# Editing a nanobody against a FixH family protein

The target is a FixH family protein from Cypionkella, possibly a single domain of it: MNIKHPARSFVLAQALTLAATFGALAAPEDYTFKIIGSELHQGAGAAITVSPTDLRTNAPASDAVIFTTRLDMAPEGMEGMTTPVEAVASGIPGQYQFKADLAMAGDWRFQIAAKVQGEAETVQGELILGVKP

The starting binder is a nanobody (VHH) of 113 residues: DVQLVESGGGLVQPGGSLRLSCAASESIISLHPMAWYRQGPGEQRELVAVIDTRGSTKYADSVKGRFTISRDNAKNMVYLLMSNLRPEDTAVYYCNRILHKPWGQGTQVTVSS

Structure prediction before any mutation:
């Protein structure tokens, strides 16, 4: 009669303890960057929006600080095809917007480094942006 | 600030060759991808060829295999070697950093039989 009660409570307590032991500290690999919005087109002043997302919760990190960006055409064999990346206000928590001139259609590599509150190490990510004519 | 002067255009017969030159006023252009654009009669300006800071190149499909972009950073020069020219290559050719303004005067290329 009481087997389910003690075993279920004991398993839940043990599961929470194990989760706290292994998942209590956020790690850089627990995050990914997602591109938000419509397709990108070749041109000046393209808007690029990203969301650093906690993979454990599938929630955006609204307290991230993106401090390094690089945009280039390495996927097209043109690592020296770089463009300046300017951060702009997105107005949406967990979304971080940039402007950049996308001079050529093709695949662009967007490398990002961010500081996420509660994380001791830098969160890094790389996105491949498909840029249409 | 940085001024770009295009030269080397002219009148040429179909199948002919020309070499365009782009002289920059400052050595800073070595830090940037550089491009040739062209604007034909009644057309919008279009990208023709690009060369990145490491010397990698890319071309519009219409000129691939016929045109060669190169750069000489020591001389602040960018070049466009055009071979096997066609009437549809007739345009004013401009050199610039990609998507940068202002534009130079350009150099006219006319391909006519």
């Amino acid at each position: 009669m009481n087997i389910k009660h003690p075993a279920r409570s004991f398993v839940l307590a043990q599961a929470l303890t194990l989760a706290a032991t292994f998942g209590a500290l956020a790690a850089p690999e627990d995050y990914t960057f997602k591109i938000i919005g419509s397709e990108l087109h070749q041109g000046a002043g393209a808007a690029i929006t990203v969301s650093p997302t906690d993979l454990r919760t599938n929630a955006p990190a609204s307290d991230a600080v993106i401090f390094t960006t690089r945009l280039d055409m390495a996927p097209e064999g043109m690592e020296g095809m770089t463009t300046p990346v300017e951060a702009v206000a997105s107005g949406i928590p967990g979304q971080y917007q940039f402007k950049a001139d996308l001079a050529m259609a093709g695949d662009w590599r967007f490398q990002i480094a961010a500081k996420v509150q509660g994380e001791a190490e830098t969160v890094q990510g790389e996105l491949i942006l498909g840029v249409k004519p | 600030d940085v001024q770009l002067v295009e030269s080397g255009g002219g009148l040429v017969q179909p199948g002919g060759s020309l070499r365009l030159s782009c002289a920059a006023s400052e050595s800073i252009i070595s830090l940037h991808p550089m491009a040739w654009y062209r604007q034909g009669p009644g057309e919008q300006r279009e990208l023709v060829a690009v060369i990145d800071t490491r010397g990698s190149t890319k071309y519009a499909d219409s000129v691939k295999g016929r045109f060669t972009i190169s750069r000489d950073n020591a001389k602040n020069m960018v070049y466009l070697l055009m071979s096997n020219l066609r009437p549809e290559d007739t345009a004013v050719y401009y050199c610039n950093r990609i998507l940068h303004k202002p534009w130079g005067q350009g150099t006219q290329v006319t391909v006519s039989s």

The site consists mostly of loops. In the starting model, the binder's CDR2 loop lies along the target stretch from Glu76 to Met81, while CDR1 touches target Met81. CDR3 reaches from that methionine to a patch formed by target Gly43, Ala44, Asp101 and Ala103.

Residues are numbered sequentially along each chain, not by an antibody scheme. Every structure and outcome here is computed, and none is measured. Each step edits the best design so far, called the incumbent.

## 1. What do Val50Ala and Thr53Asp do together?

Predicted binding is much weaker. In the starting CDR2, Val50 rests against target Met81 and Met104, and Thr53 hydrogen-bonds to the backbone of target Gly80. The variant cannot be placed reliably on the target. Alanine offers less nonpolar surface and aspartate adds a charge, so either edit or both could be responsible.

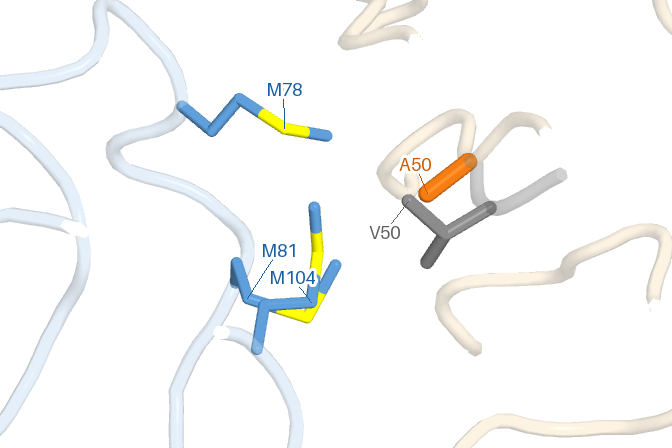
Val50Ala is shown with the old side chain in gray, the new one in orange, and target Met78, Met81 and Met104 in blue. Here and below, any dashes link polar atoms that lie close in one sampled model; only those that persist from model to model count as bonds in the text.

## 2. How does Pro33Tyr fare in CDR1?

The variant ranks far lower than the starting design. Pro33 lies against target Met81, and with tyrosine in its place no dependable binding pose emerges. The much larger ring may be hard to accommodate among the side chains that surround it in this design.

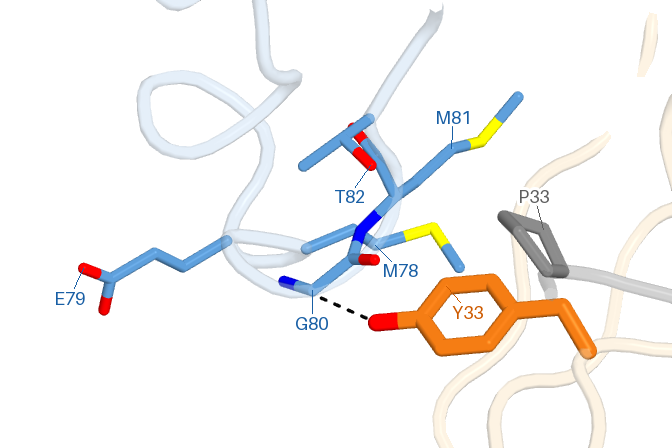
Pro33Tyr appears beside the target stretch from Met78 to Thr82.

## 3. What follows from Lys58Tyr in CDR2?

The predicted effect is strongly negative. Lys58 forms a salt bridge with target Glu76 and also lies against target Met78 and Met104. The tyrosine variant has no trustworthy pose. A rigid, neutral ring is probably a poor substitute for a flexible chain with a charged tip.

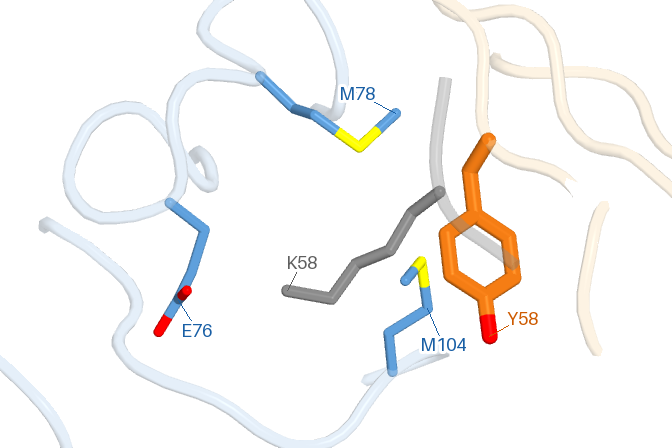
Lys58Tyr is drawn with target Glu76, Met78 and Met104.

## 4. What does Lys58Met do at the same position?

Predicted binding is weaker, though the drop is smaller than with tyrosine. Met58 keeps the packing against target Met78 and Met104 but loses the salt bridge to Glu76. This suggests that a flexible chain does part of lysine's job and the charged tip does the rest.

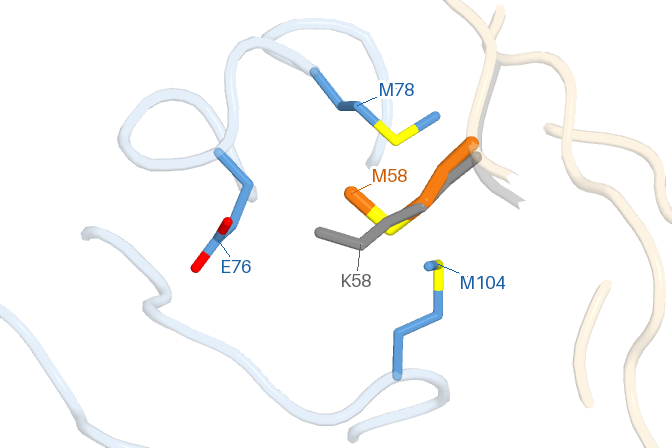
Lys58Met is shown near target Glu76, Met78 and Met104.

## 5. How does Thr53Ser compare with the incumbent?

It ranks about the same, and the starting design stays. Like threonine, serine hydrogen-bonds to the backbone of target Gly80, and its own backbone bonds to that residue too. Both side chains carry a hydroxyl, so threonine's extra methyl group seems to matter little.

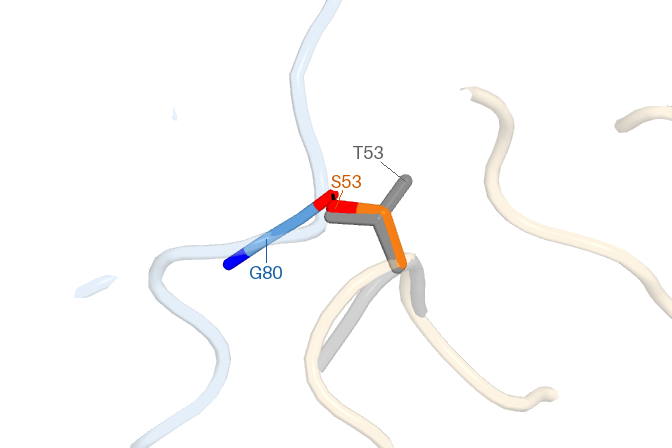
Thr53Ser is shown next to target Gly80.

## 6. What is the effect of Asp52Asn in CDR2?

The variant is a far poorer predicted binder. Asp52 nestles against target Met78, Gly80 and Met81 and hydrogen-bonds to the Gly80 backbone. Asparagine is nearly the same size, yet yields no reliable pose. A likely reason is that its neutral amide accepts hydrogen bonds from backbone NH groups less well than a carboxylate does.

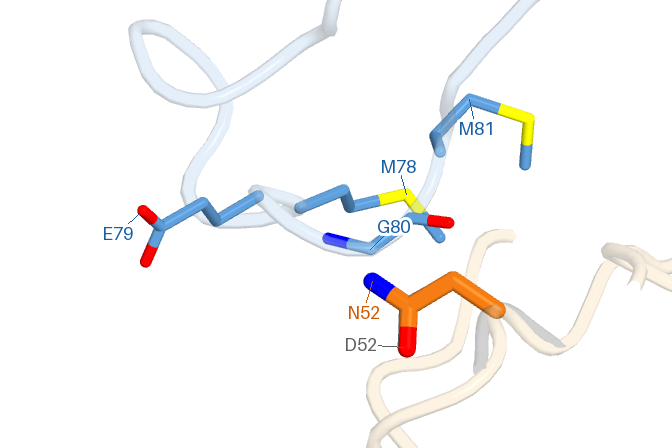
Asp52Asn is laid onto the earlier design's pose, beside target Met78 to Met81.

## 7. Where does Leu99Met in CDR3 rank?

It ranks higher and becomes the incumbent. Met99 touches the same target residues as leucine: Gly43, Ala44, Asp101 and Ala103. These contacts do not explain the gain, although an unbranched chain may settle more easily against such small residues.

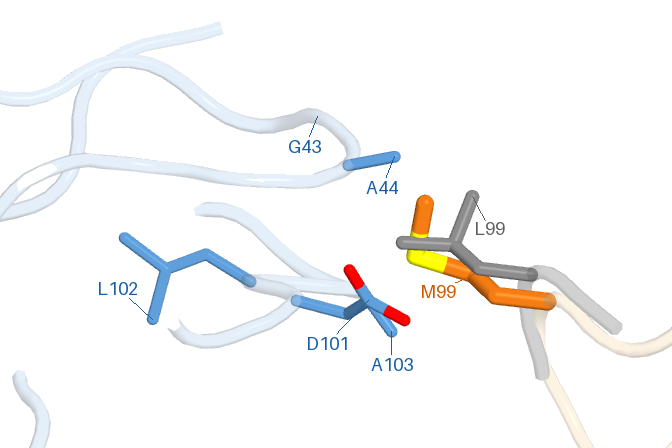
Leu99Met is drawn with target Gly43, Ala44, Asp101, Leu102 and Ala103.

## 8. What happens with Ile98Gln and Met99Leu together?

Predicted binding is stronger, and this design takes over as the incumbent. In CDR3, Ile98 lies against target Met81, Ala103 and Met104. Gln98 keeps the Met81 and Ala103 contacts and adds a hydrogen bond to the backbone of target Thr82. The restored Leu99 covers target Gly43, Ala44 and Ala103, but not Asp101. Elsewhere, the binder's framework Leu47 meets target Met104, and its Ser56 loses a hydrogen bond to target Gly77.

With leucine back, Ile98Gln is the only difference from the start, so it accounts for the gain over that design. Its amide plausibly helps by reaching a backbone group to which isoleucine cannot hydrogen-bond.

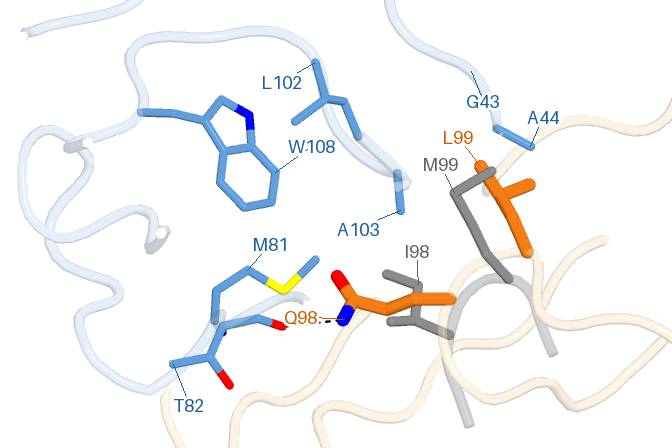
Ile98Gln and Met99Leu appear with target residues including Gly43, Ala44, Met81, Thr82 and Ala103.

## 9. How does the design respond to Asp52Trp?

It is predicted to bind far worse. In the incumbent, Asp52 sits against target Met78, Gly80 and Met81 and hydrogen-bonds to the backbone of Gly80 and Met81. The tryptophan variant finds no convincing placement, probably because the bulky ring crowds the loop and lacks the carboxylate.

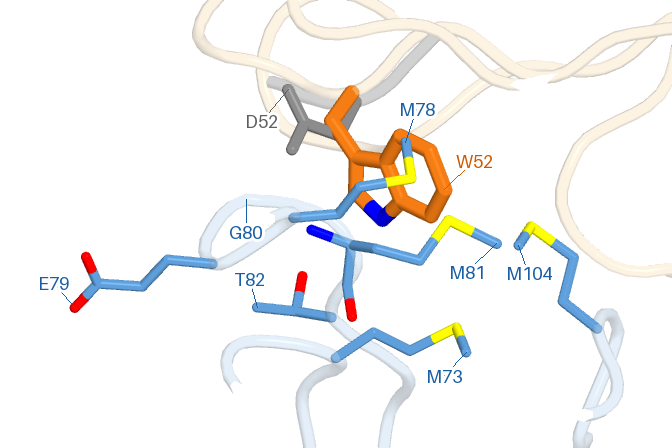
Asp52Trp is overlaid on the earlier design's pose, with target Met73, Met78 to Thr82, and Met104.

## 10. What does Asp52Asn do with Gln98 present?

The predicted effect is again strongly negative. The edit replaces the carboxylate that bonds to the backbone of target Gly80 and Met81, and the pose becomes uncertain. The same result in both backgrounds suggests that matching aspartate's shape is not enough.

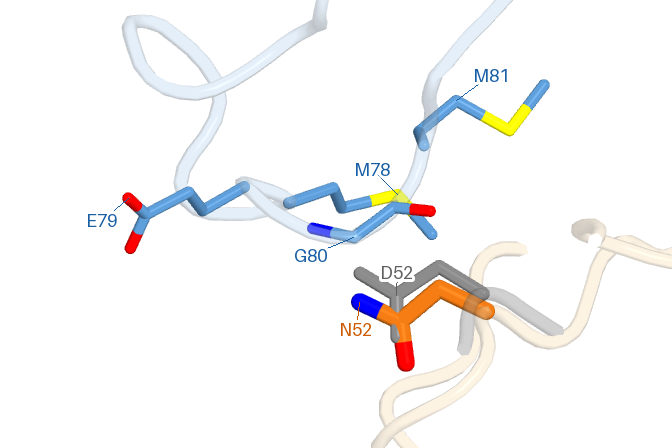
Asp52Asn is placed on the earlier design's pose, near target Met78, Glu79, Gly80 and Met81.

## 11. What comes of pairing Arg54Val with Leu99Ser?

The pair ranks far lower. In CDR2, Arg54 forms a salt bridge with target Glu79 and leans on Gly80, whereas valine only grazes Gly80. In CDR3, serine keeps no lasting contact where leucine covers target Gly43, Ala44 and Ala103. A charge pair and a nonpolar contact vanish together, so their costs cannot be separated.

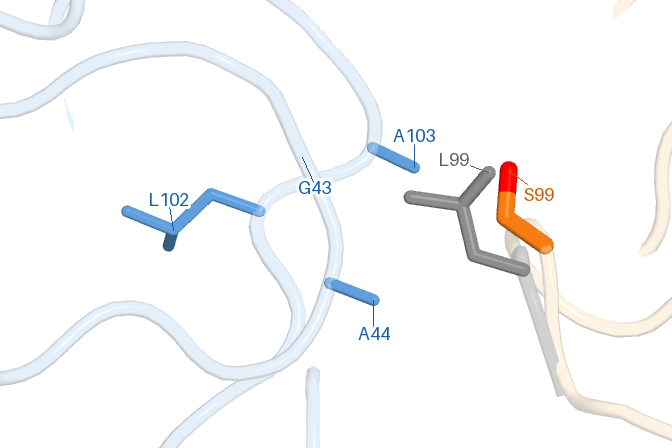
Leu99Ser is shown with target Gly43, Ala44, Leu102 and Ala103.

## 12. How does Thr53His fare?

Predicted binding is much weaker. The incumbent's Thr53 hydrogen-bonds to the backbone of target Gly80 through both its side chain and its own backbone. With histidine, the complex cannot be modelled with confidence. Given that serine is tolerated, this position appears to suit a small hydroxyl side chain.

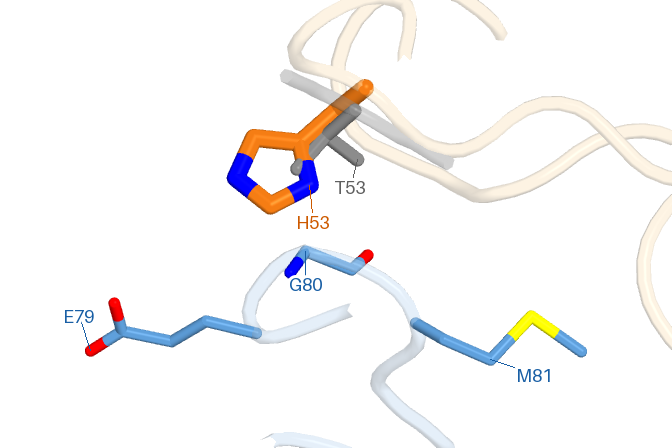
Thr53His is laid onto the earlier design's pose, beside target Glu79, Gly80 and Met81.

## 13. What does Leu99Gly change?

It makes a far poorer predicted binder. Leucine's packing against target Gly43, Ala44 and Ala103 disappears, and glycine makes no stable contact. Binder Gln98 also loses touch with target Ala103, and Thr53 loses its backbone-to-backbone bond with target Gly80, although Ser56 regains its bond to target Gly77. This single edit suggests that position 99 needs a substantial side chain, though glycine may also loosen CDR3.

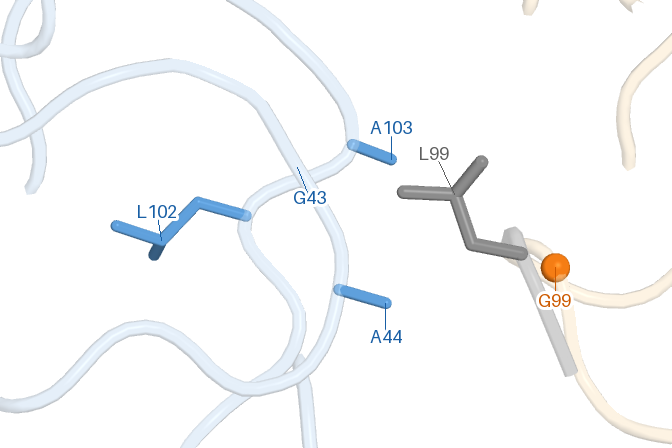
Leu99Gly is drawn beside target Gly43, Ala44, Leu102 and Ala103.

## 14. Where does Arg54Asp rank?

It ranks far lower than the incumbent. Arg54 pairs with target Glu79 and touches Gly80, while the aspartate variant has no dependable pose. Reversing the charge probably turns attraction to the glutamate into repulsion.

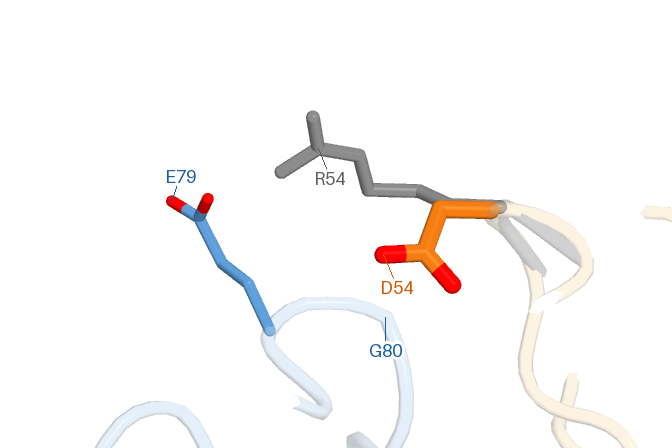
Arg54Asp is overlaid on the earlier design's pose, with target Glu79 and Gly80.

## 15. What does Pro33Tyr do in the current incumbent?

The predicted effect is positive, and Tyr33 is carried forward alongside Gln98. Proline touches target Met81 and Thr82, and tyrosine keeps both while extending to Ala103. Binder Val50 gains contact with target Met78, Ser56 bonds to the backbone of target Gly77, and Leu99 reaches target Asp101. Meanwhile, Gln98 gives up its contacts with target Met81, Thr82 and Ala103.

The same edit ranks far lower in step 2, and the two variants differ only at position 98. Perhaps flexible glutamine can yield space to the ring where branched isoleucine cannot. An edit's value can depend on the sequence around it.

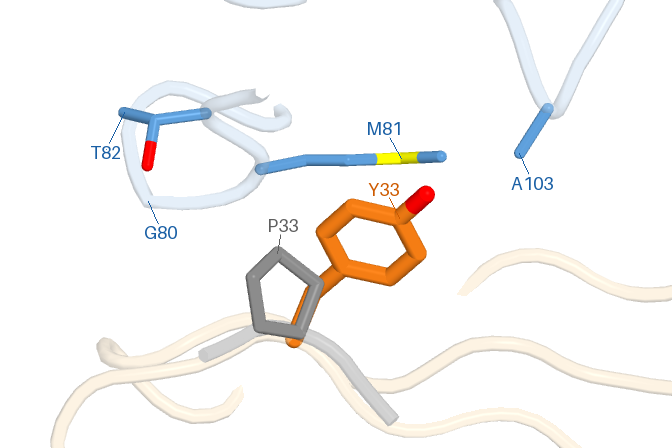
Pro33Tyr is shown with target Gly80, Met81, Thr82 and Ala103.

## 16. What do Asp52Thr and Arg54His do together?

The variant is predicted to bind far worse. The incumbent uses Asp52 to engage target Met78, Gly80 and Met81, and Arg54 to pair with target Glu79. With both replaced, no reliable pose remains. Threonine lacks the carboxylate, and histidine is shorter than arginine and mostly neutral, so either could contribute.

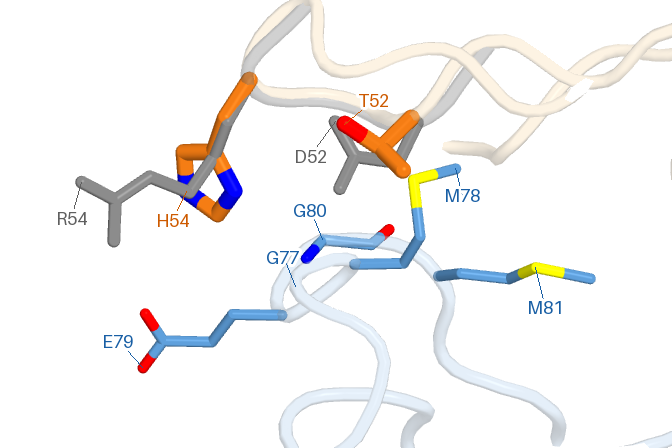
Asp52Thr and Arg54His are laid onto the earlier design's pose, along target Gly77 to Met81.

## 17. How does Asp52Glu compare?

Predicted binding is much weaker, and the incumbent stays. Aspartate fits against target Met78, Gly80 and Met81 while bonding to the Gly80 backbone, but glutamate leaves the placement uncertain. The charge is unchanged, so the extra methylene probably pushes the carboxylate out of position. Taken with asparagine, this points to a need for both charge and short reach.

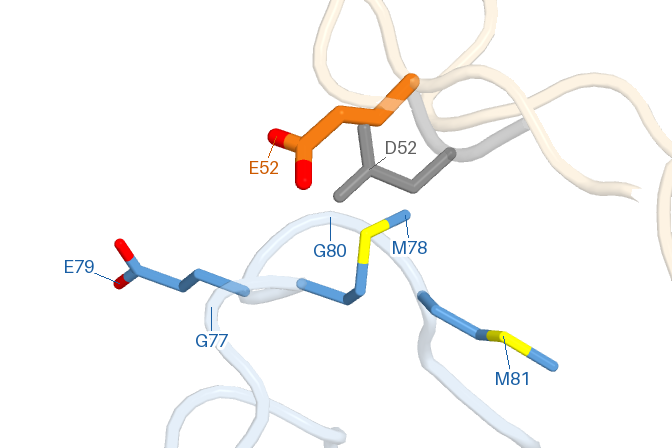
Asp52Glu is drawn beside target Gly77 to Met81.

## The resulting design

The best design comes from step 15, carries Pro33Tyr and Ile98Gln, and ranks far higher than the start, with a confidently predicted interface.

Its sequence is: DVQLVESGGGLVQPGGSLRLSCAASESIISLHYMAWYRQGPGEQRELVAVIDTRGSTKYADSVKGRFTISRDNAKNMVYLLMSNLRPEDTAVYYCNRQLHKPWGQGTQVTVSS

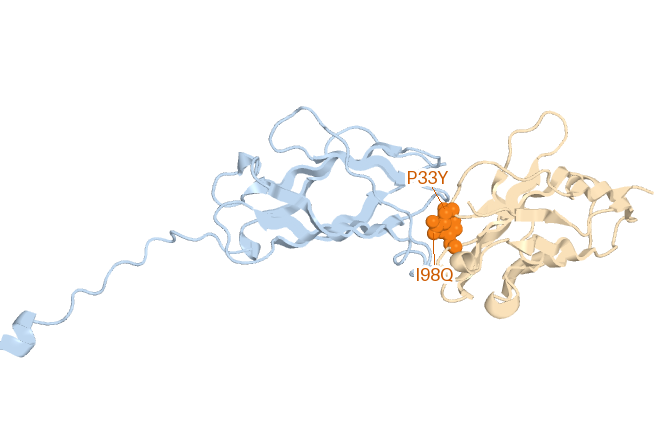
The whole final complex shows the target in pale blue and the binder in pale orange, with side chains that differ from the start as orange spheres.

## What this target wants from a binder

The predictions favor a CDR2 that matches the backbone and charges of the target loop from Glu76 to Met81. That means aspartate at binder position 52 and threonine or serine at 53, both facing target Gly80, with Arg54 opposite target Glu79. Lysine is preferred at 58, where it lies against target Met78 and Met104 and meets Glu76, through a salt bridge at the start and a backbone hydrogen bond in the final model. Binder Ser56 bonds to target Gly77, but no alternative is tested.

They also favor nonpolar cover for the target's methionines and the patch around Ala103. Binder Val50 and Leu47 lie against the methionines, and position 99 suits leucine or methionine. Tyr33 spans target Met81, Thr82 and Ala103, and is favored with glutamine at 98 but not with isoleucine.

The predictions argue against changing the length or charge of Asp52, making position 54 acidic, placing histidine at 53 or tyrosine at 58, and stripping the side chain from position 99.